Biochemist: The target is the flagellar export chaperone FliS from Vogesella: MNRLALQQLNKAYGHDALEAAVYGASPVGLIVMLYDGAITALRKAQIEIRNGNFIEKGRLLGKGLDIINGLDTVLNLEKGGEVTANLRDLYGYMKQRLGVANMKNDPAIIDEQIRLLEDLVSAWRQLEKMQEQGQAAGKV

The starting nanobody, numbered sequentially, is: EVQLVESGGGLVQAGESLRLSCAASGSTGTPTFEGWYRQPPGKQREGVAAIPFGVIIYYAESVKGRFAISKANAKNTVYLQMNSLRPEDTAVYYCKVIVRSKDYWGQGTQVTVSS

Predicted structure:
């Protein structure tokens, strides 16, 4: 689990930028970093579309897609259930829509994917907070 | 708009069990996060258990092995089974649900565990 998340973070952020941030991160914290990386790449791609920099936009959308593939892989290890199957379908939808956004240079389609990622990461952030509060309470 | 109603609290003796329920009604959309928090007297609210995405289960260390979170999707209800209750479990218990990045909280149900 943590090994795959670290591999995807290395792809998304590069080794040097990650070392300090990843060193204390919980498994859930690594997942949150992947979501944040995807959102950042997609927001930058929107900026590049508006600036007419379509080669850089393509690189940034590719980065976002790679992170979403990494999330699919990491989260696919959870036991199957209605929510897990729906999450897998949602990642597939986002990947297909990013392909369309890349072809059409349409920042509105990218905005849709960002909103979906923000919805998902809010749950992971809340879980991360609960885990951190549990550790702090145990030390008192 | 999602509305949450907790039930199942009460006064019990140490070692007994309670089952809390959180029934959700209103707005459409599948929750991405469902969980229970508690606020002991004079302390800050703390996380107890969560079941994000309906499959990922988290327990605070203080309740692990004694509490169990579960979900009945057909009833839009999240449960917290609390076994082997201790006086330190005394708190107001709140459920929390996240739908489309918006937090919803129940009004809370009091759990009091006497020695």
């Amino acid at each position: 689990m943590n090994r795959l998340a670290l591999q995807q973070l290395n792809k998304a952020y590069g080794h040097d930028a990650l070392e300090a941030a990843v060193y204390g991160a919980s498994p859930v914290g690594l997942i949150v970093m992947l979501y944040d990386g995807a959102i950042t790449a997609l927001r930058k791609a929107q900026i590049e579309i508006r600036n007419g920099n379509f080669i850089e936009k393509g690189r940034l959308l590719g980065k976002g897609l790679d992170i979403i593939n990494g999330l699919d892989t990491v989260l696919n290890l959870e036991k199957g259930g209605e929510v897990t199957a729906n999450l897998r379908d949602l990642y597939g939808y986002m990947k297909q829509r990013l392909g369309v956004a890349n072809m059409k240079n349409d920042p509105a389609i990218i905005d849709e994917q960002i909103r979906l990622l923000e919805d998902l990461v809010s749950a992971w952030r809340q879980l991360e907070k609960m885990q951190e509060q549990g550790q702090a309470a145990g030390k008192v | 708009e999602v509305q949450l109603v907790e039930s199942g609290g009460g006064l019990v003796q140490a070692g007994e069990s309670l089952r809390l329920s959180c029934a959700a009604s209103g707005s459409t959309g599948t929750p991405t996060f469902e969980g229970w928090y508690r606020q002991p007297p004079g302390k800050q609210r703390e996380g107890v258990a969560a079941i994000p995405f309906g499959v990922i289960i988290y327990y605070a260390e203080s309740v692990k092995g004694r509490f169990a979170i579960s979900k009945a999707n057909a009833k839009n209800t999240v449960y917290l089974q609390m076994n082997s209750l201790r006086p330190e479990d005394t708190a107001v218990y709140y459920c929390k649900v996240i739908v489309r990045s918006k937090d919803y909280w129940g009004q809370g149900t009091q759990v009091t565990v006497s020695s």

All structures and binding effects discussed here are predicted, not measured.

The first mutant is F53Y+Y58W+R100N. On FliS, the binder's Phe53 rests against Leu87, Ala123 and Trp124, while its Arg100 grazes Asp119. Its Tyr58 covers Leu127, Met130 and Gln131 and hydrogen-bonds to Met130's backbone. Would binding suffer?

Structural biologist: Yes, predicted binding suffers badly, and no reliable pose emerges. The larger aromatics may fit poorly, but no single change can be blamed.

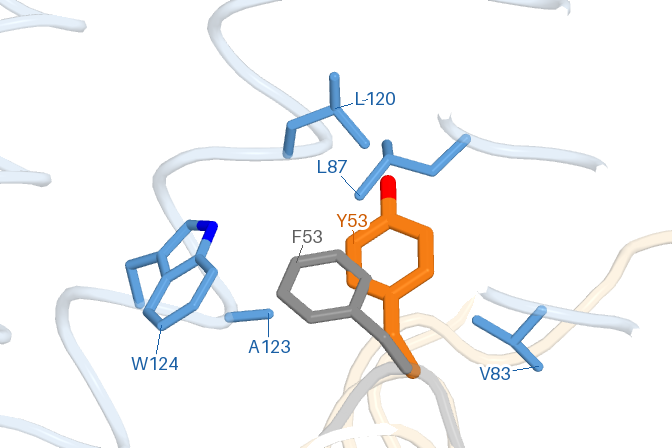
F53Y overlaid on the earlier pose near target Leu87 and Trp124, with the old side chain gray, the new orange and target residues blue. Here and below, any dashes link polar atoms that lie close in one sampled model; the text counts only contacts that most of the models share.

Biochemist: Binder Thr32 brushes the target helix around Asp119, Phe33 meets its Ala123, Gln126 and Met130, and Ser101 hydrogen-bonds to its Asp119. Does T32K+F33I+S101R make a better binder?

Structural biologist: No, a much worse one is predicted, with no dependable placement. Two long cationic side chains may crowd the helix, or the lost ring may matter.

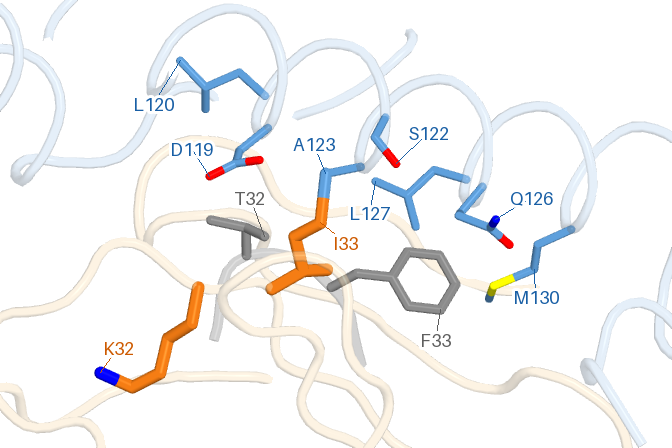
F33I and T32K beside target Asp119, Ala123 and Gln126.

Biochemist: F53T+G54F+Y58H replaces Phe53 and Tyr58 again, plus Gly54, which skims target Val83. Would you expect it to improve, impair or maintain binding?

Structural biologist: It likely impairs binding greatly. No convincing complex forms, perhaps because smaller, polar replacements cover the hydrophobic surface poorly.

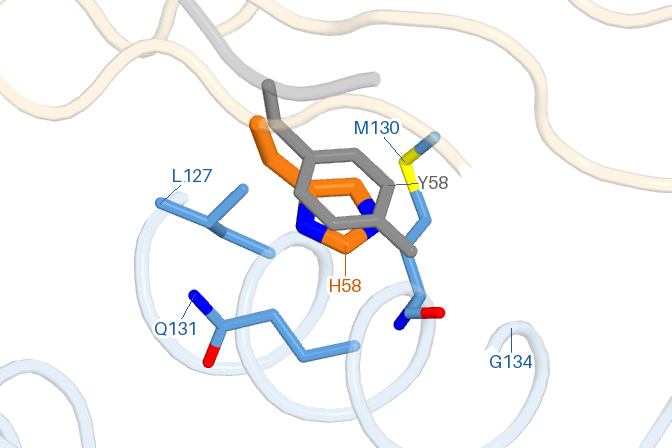
Y58H beside target Leu127, Met130 and Gln131.

Biochemist: F53Y+Y58R+R100F revisits the contacts around target Trp124, Met130 and Asp119. Is it harmful or helpful?

Structural biologist: Very harmful in the prediction, leaving the pose uncertain. Each mutant replacing both Phe53 and Tyr58 fares badly, suggesting that at least one matters.

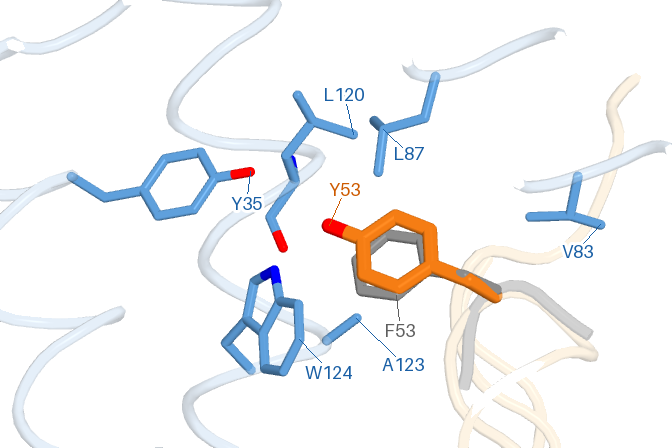
F53Y overlaid on the earlier pose near target Leu87, Leu120 and Trp124.

Biochemist: Binder Thr32 only brushes target Asp119, Leu120, Ser122 and Ala123, and binder Val55 skims target Lys79, Gly81 and Thr84. Would binding suffer with T32V+V55D?

Structural biologist: No, predicted binding actually improves, making this the current lead. Val32 packs against target Asp119 and Ala123, Asp55 meets target Thr84, and binder Ser101 gains a backbone hydrogen bond to Asp119. Swapping threonine's hydroxyl for a methyl plausibly suits Ala123, though either change could be responsible.

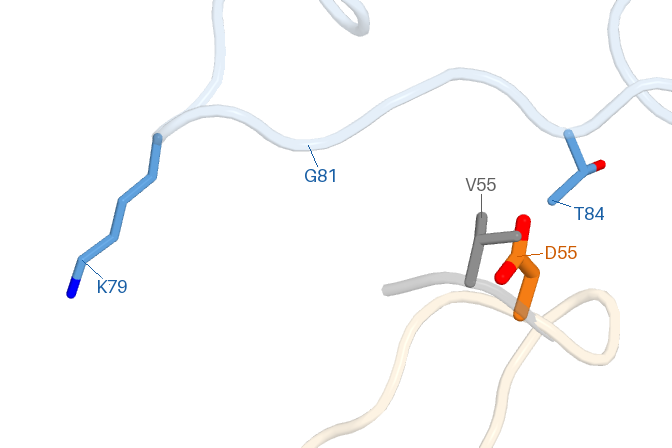
V55D beside target Lys79, Gly81 and Thr84.

Biochemist: In this lead, Pro52 contacts target Leu127, Phe53 covers target Leu87, Leu120, Ala123 and Trp124, and Gly54 has no consistent partner. Does P52V+F53P+G54L make a better binder?

Structural biologist: Yes, the predictions say it does, and it becomes the current lead. Val52 reaches target Trp124 and Leu127, while Pro53 keeps the old ring's partners except Leu87. Leu54 lies against target Val83, Asn86 and Leu87, with a backbone hydrogen bond to Asn86.

Binder Ile56 also gains target Leu75, although target Met130 loses its Phe33 contact and its hydrogen bond with Tyr58. Spreading nonpolar contacts along the CDR2 loop probably outweighs those losses.

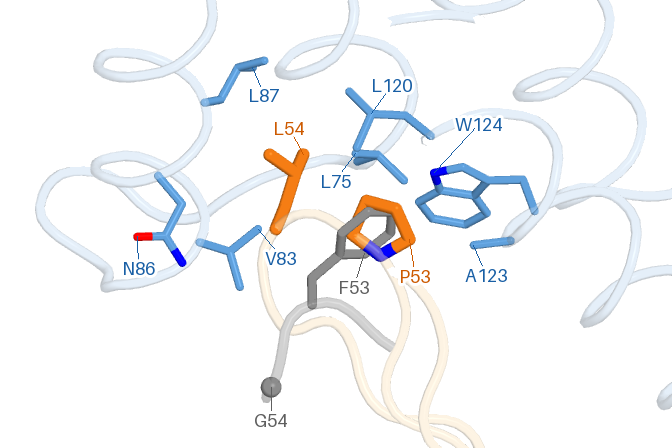
F53P and G54L beside target Val83, Asn86, Leu87 and Trp124.

Biochemist: Binder Phe33 now meets target Ala123 and Gln126, and Tyr58 still covers target Leu127, Met130 and Gln131. What is your estimate for F33Y+Y58L?

Structural biologist: Binding is expected to fall sharply, and no trustworthy pose appears. Leucine may not replace tyrosine's broad face, or the added hydroxyl at 33 may not fit.

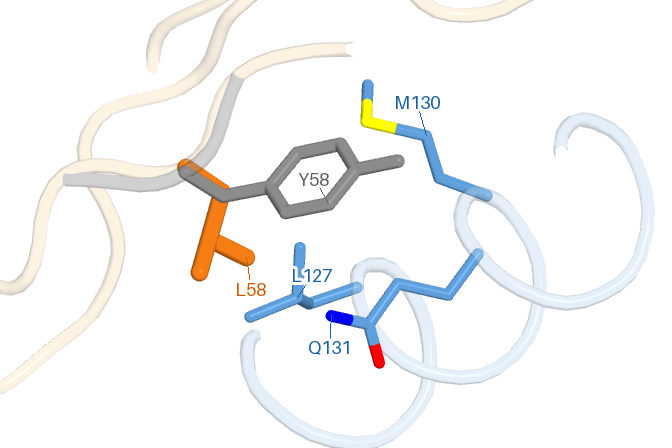
Y58L overlaid on the earlier pose near target Leu127, Met130 and Gln131.

Biochemist: Binder Asp55 now sits near target Glu82, a like charge. Binder Arg100 grazes target Asp119, with which Ser101 makes its backbone hydrogen bond. Is D55N+R100K+S101N harmful or helpful?

Structural biologist: Harmful, as modelled. Asn55 skims target Glu82, Val83 and Asn86, Lys100 grazes Asp119, and Asn101 only brushes target Asp119 and Ser122. Losing the hydrogen bond may cost more than relieving the repulsion gains.

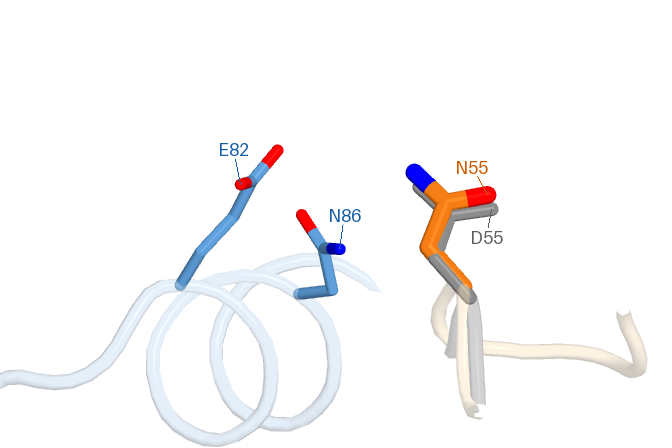
D55N beside target Glu82 and Asn86.

Biochemist: L54P+D55S+Y58H also removes that charge, along with the leucine on target Val83, Asn86 and Leu87 and the tyrosine over Met130. Would binding suffer?

Structural biologist: Yes, computed binding suffers greatly. Pro54 contacts target Leu75 and Leu87 without bonding to Asn86, Ser55 grazes Leu87, and His58 keeps only target Leu127. Binder Pro53 trades packing on target Trp124 for a backbone hydrogen bond. A second proline, rigid and lacking an amide hydrogen, may reshape the loop, while histidine covers less surface.

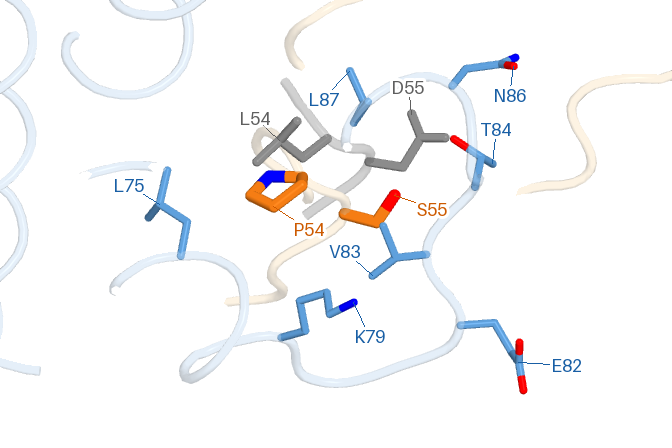
L54P and D55S beside target Leu75, Asn86 and Leu87.

Biochemist: Binder Phe33 and Ile98 both lean on target Gln126, and Asp55 neighbors target Glu82. Does F33V+D55T+I98T make a better binder?

Structural biologist: No, a far worse one is predicted, without a settled pose. Shrinking two hydrophobic side chains may undermine the packing around Gln126.

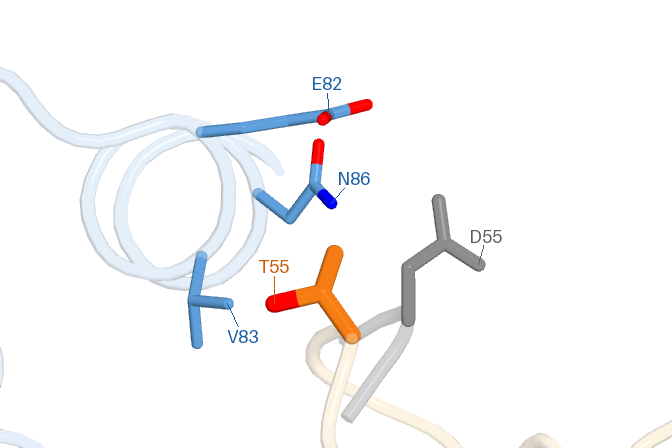
D55T overlaid on the earlier pose near target Glu82, Val83 and Asn86.

Biochemist: V32W+D55E replaces the valine against target Asp119 and Ala123 and lengthens the acid near Glu82. Should binding improve, decline or hold?

Structural biologist: It is expected to decline steeply. Trp32 reaches target Leu87, Leu90, Asp119 and Leu120, and Glu55 meets target Thr84, but binder Leu54 loses both its packing and its hydrogen bond with Asn86. The bulky indole may displace CDR2, so touching more residues need not help.

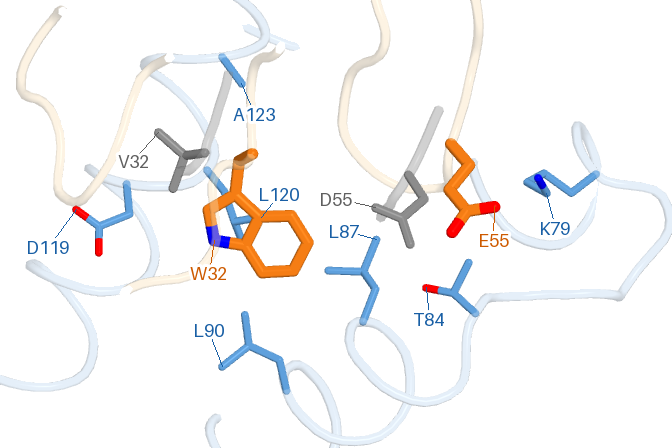
V32W and D55E beside target Thr84, Leu87, Leu90 and Asp119.

Biochemist: L54R+Y58P+V99I alters the leucine on target Leu87, the tyrosine on target Met130 and a valine with no lasting contact. Harmful or helpful?

Structural biologist: Severely harmful by prediction, with no credible docking. Arginine would bring charge into a largely nonpolar patch, and proline could distort the binder's strand.

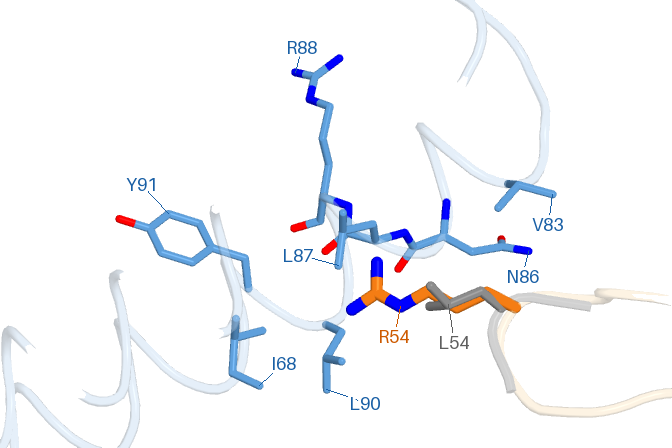
L54R overlaid on the earlier pose near target Val83, Asn86 and Leu87.

Biochemist: L54N+I98V replaces that same leucine and trims the isoleucine against target Gln126. Would binding suffer?

Structural biologist: Yes, modelled binding weakens. Asn54 contacts target Leu75 and Leu87 and hydrogen-bonds to Asn76 instead of Asn86. Val98 still meets Gln126, which gains a hydrogen bond with binder Asp103 but loses binder Tyr37's bond and Lys96's packing. The new polar contacts apparently cannot compensate.

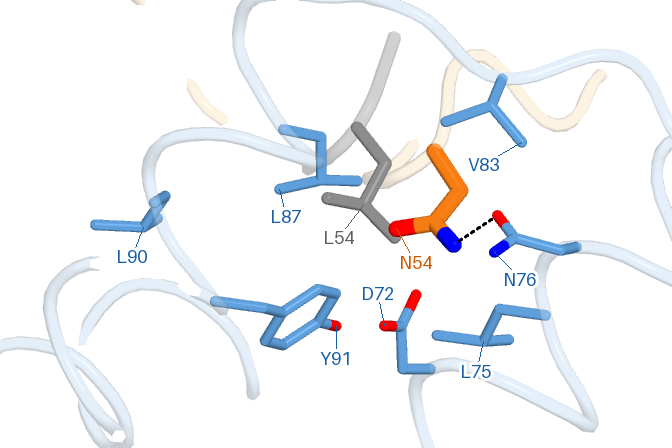
L54N beside target Leu75, Asn76 and Leu87.

Biochemist: Binder Pro53 sits on target Leu120, Ala123 and Trp124, while Lys96 packs against and hydrogen-bonds to target Gln126. Does P53L+K96I make a better binder?

Structural biologist: No, a worse one is predicted. Leu53 adds target Leu87, but binder Leu54 loses its hold on Asn86. Ile96 touches Gln126 without bonding to it. The missing hydrogen bonds may outweigh the added packing.

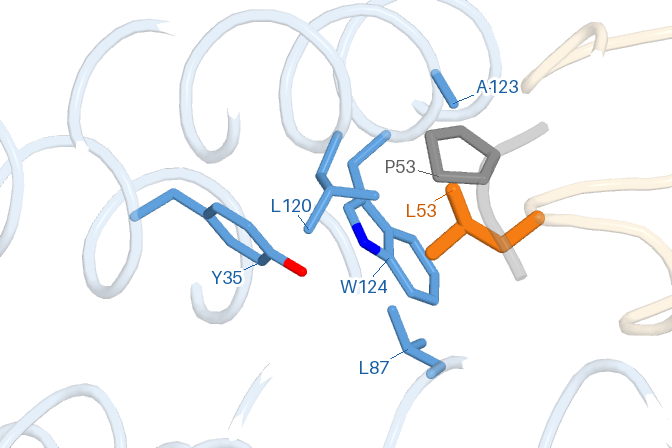
P53L beside target Leu87, Leu120, Ala123 and Trp124.

Biochemist: P53F+D55I+I56V changes that proline, the acid near target Glu82, and the isoleucine on target Leu75, Val83 and Trp124. What do you estimate?

Structural biologist: Binding is likely much impaired, with no clear pose predicted. Phenylalanine fits at 53 in the starting design, so it may conflict with the remodelled loop, or the other changes may be responsible.

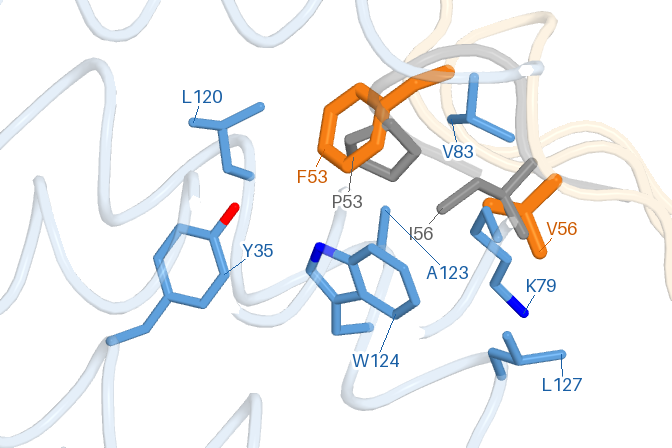
P53F and I56V beside target Val83, Leu120 and Trp124.

Biochemist: A50L+P53W+I56A changes the alanine against target Met130 and two residues on target Trp124. Is it harmful or helpful?

Structural biologist: Very harmful, as computed, and the binder has no reliable position. Extra bulk at 50 and 53 may crowd the interface, while alanine at 56 could leave a gap.

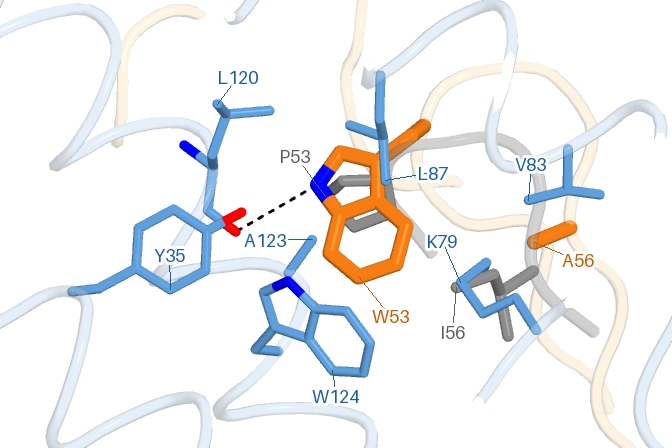
P53W and I56A beside target Val83, Leu87 and Trp124.

Biochemist: Which design is best overall?

Structural biologist: The current lead, T32V+P52V+F53P+G54L+V55D, has a confidently modelled interface and is predicted to bind far better than the start: EVQLVESGGGLVQAGESLRLSCAASGSTGTPVFEGWYRQPPGKQREGVAAIVPLDIIYYAESVKGRFAISKANAKNTVYLQMNSLRPEDTAVYYCKVIVRSKDYWGQGTQVTVSS

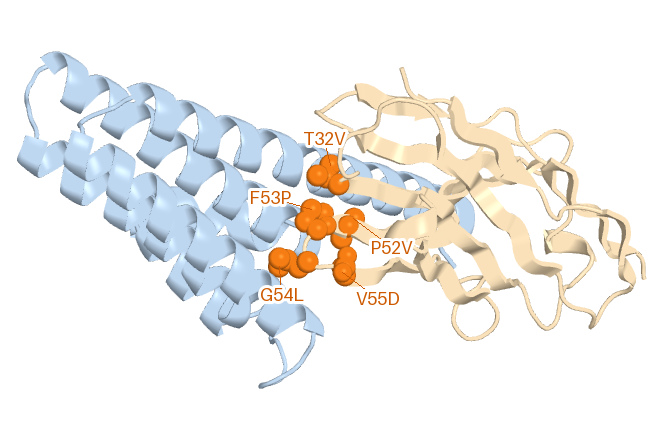
The final complex, with FliS pale blue, the binder pale orange and changed side chains as orange spheres.

Biochemist: What does this target want from a binder?

Structural biologist: The predictions favor moderately sized nonpolar side chains in CDR2: Val52, Pro53, Leu54 and Ile56 over the target patch around Val83, Leu87, Leu120 and Trp124, with a backbone hydrogen bond to Asn86. They favor compact binder residues at 32 and 50, and keeping the rings of Phe33 and Tyr58. Target Gln126 takes hydrogen bonds from binder Tyr37 and Lys96 and packing from Ile98, while target Asp119 pairs with binder Ser101.

Because the changes come in groups, individual preferences remain inferences. Still, the predictions argue against bulk at 32, enlarging 53 in the remodelled loop, polar residues or proline at 54, shrinking 56 or 98, and replacing Tyr58.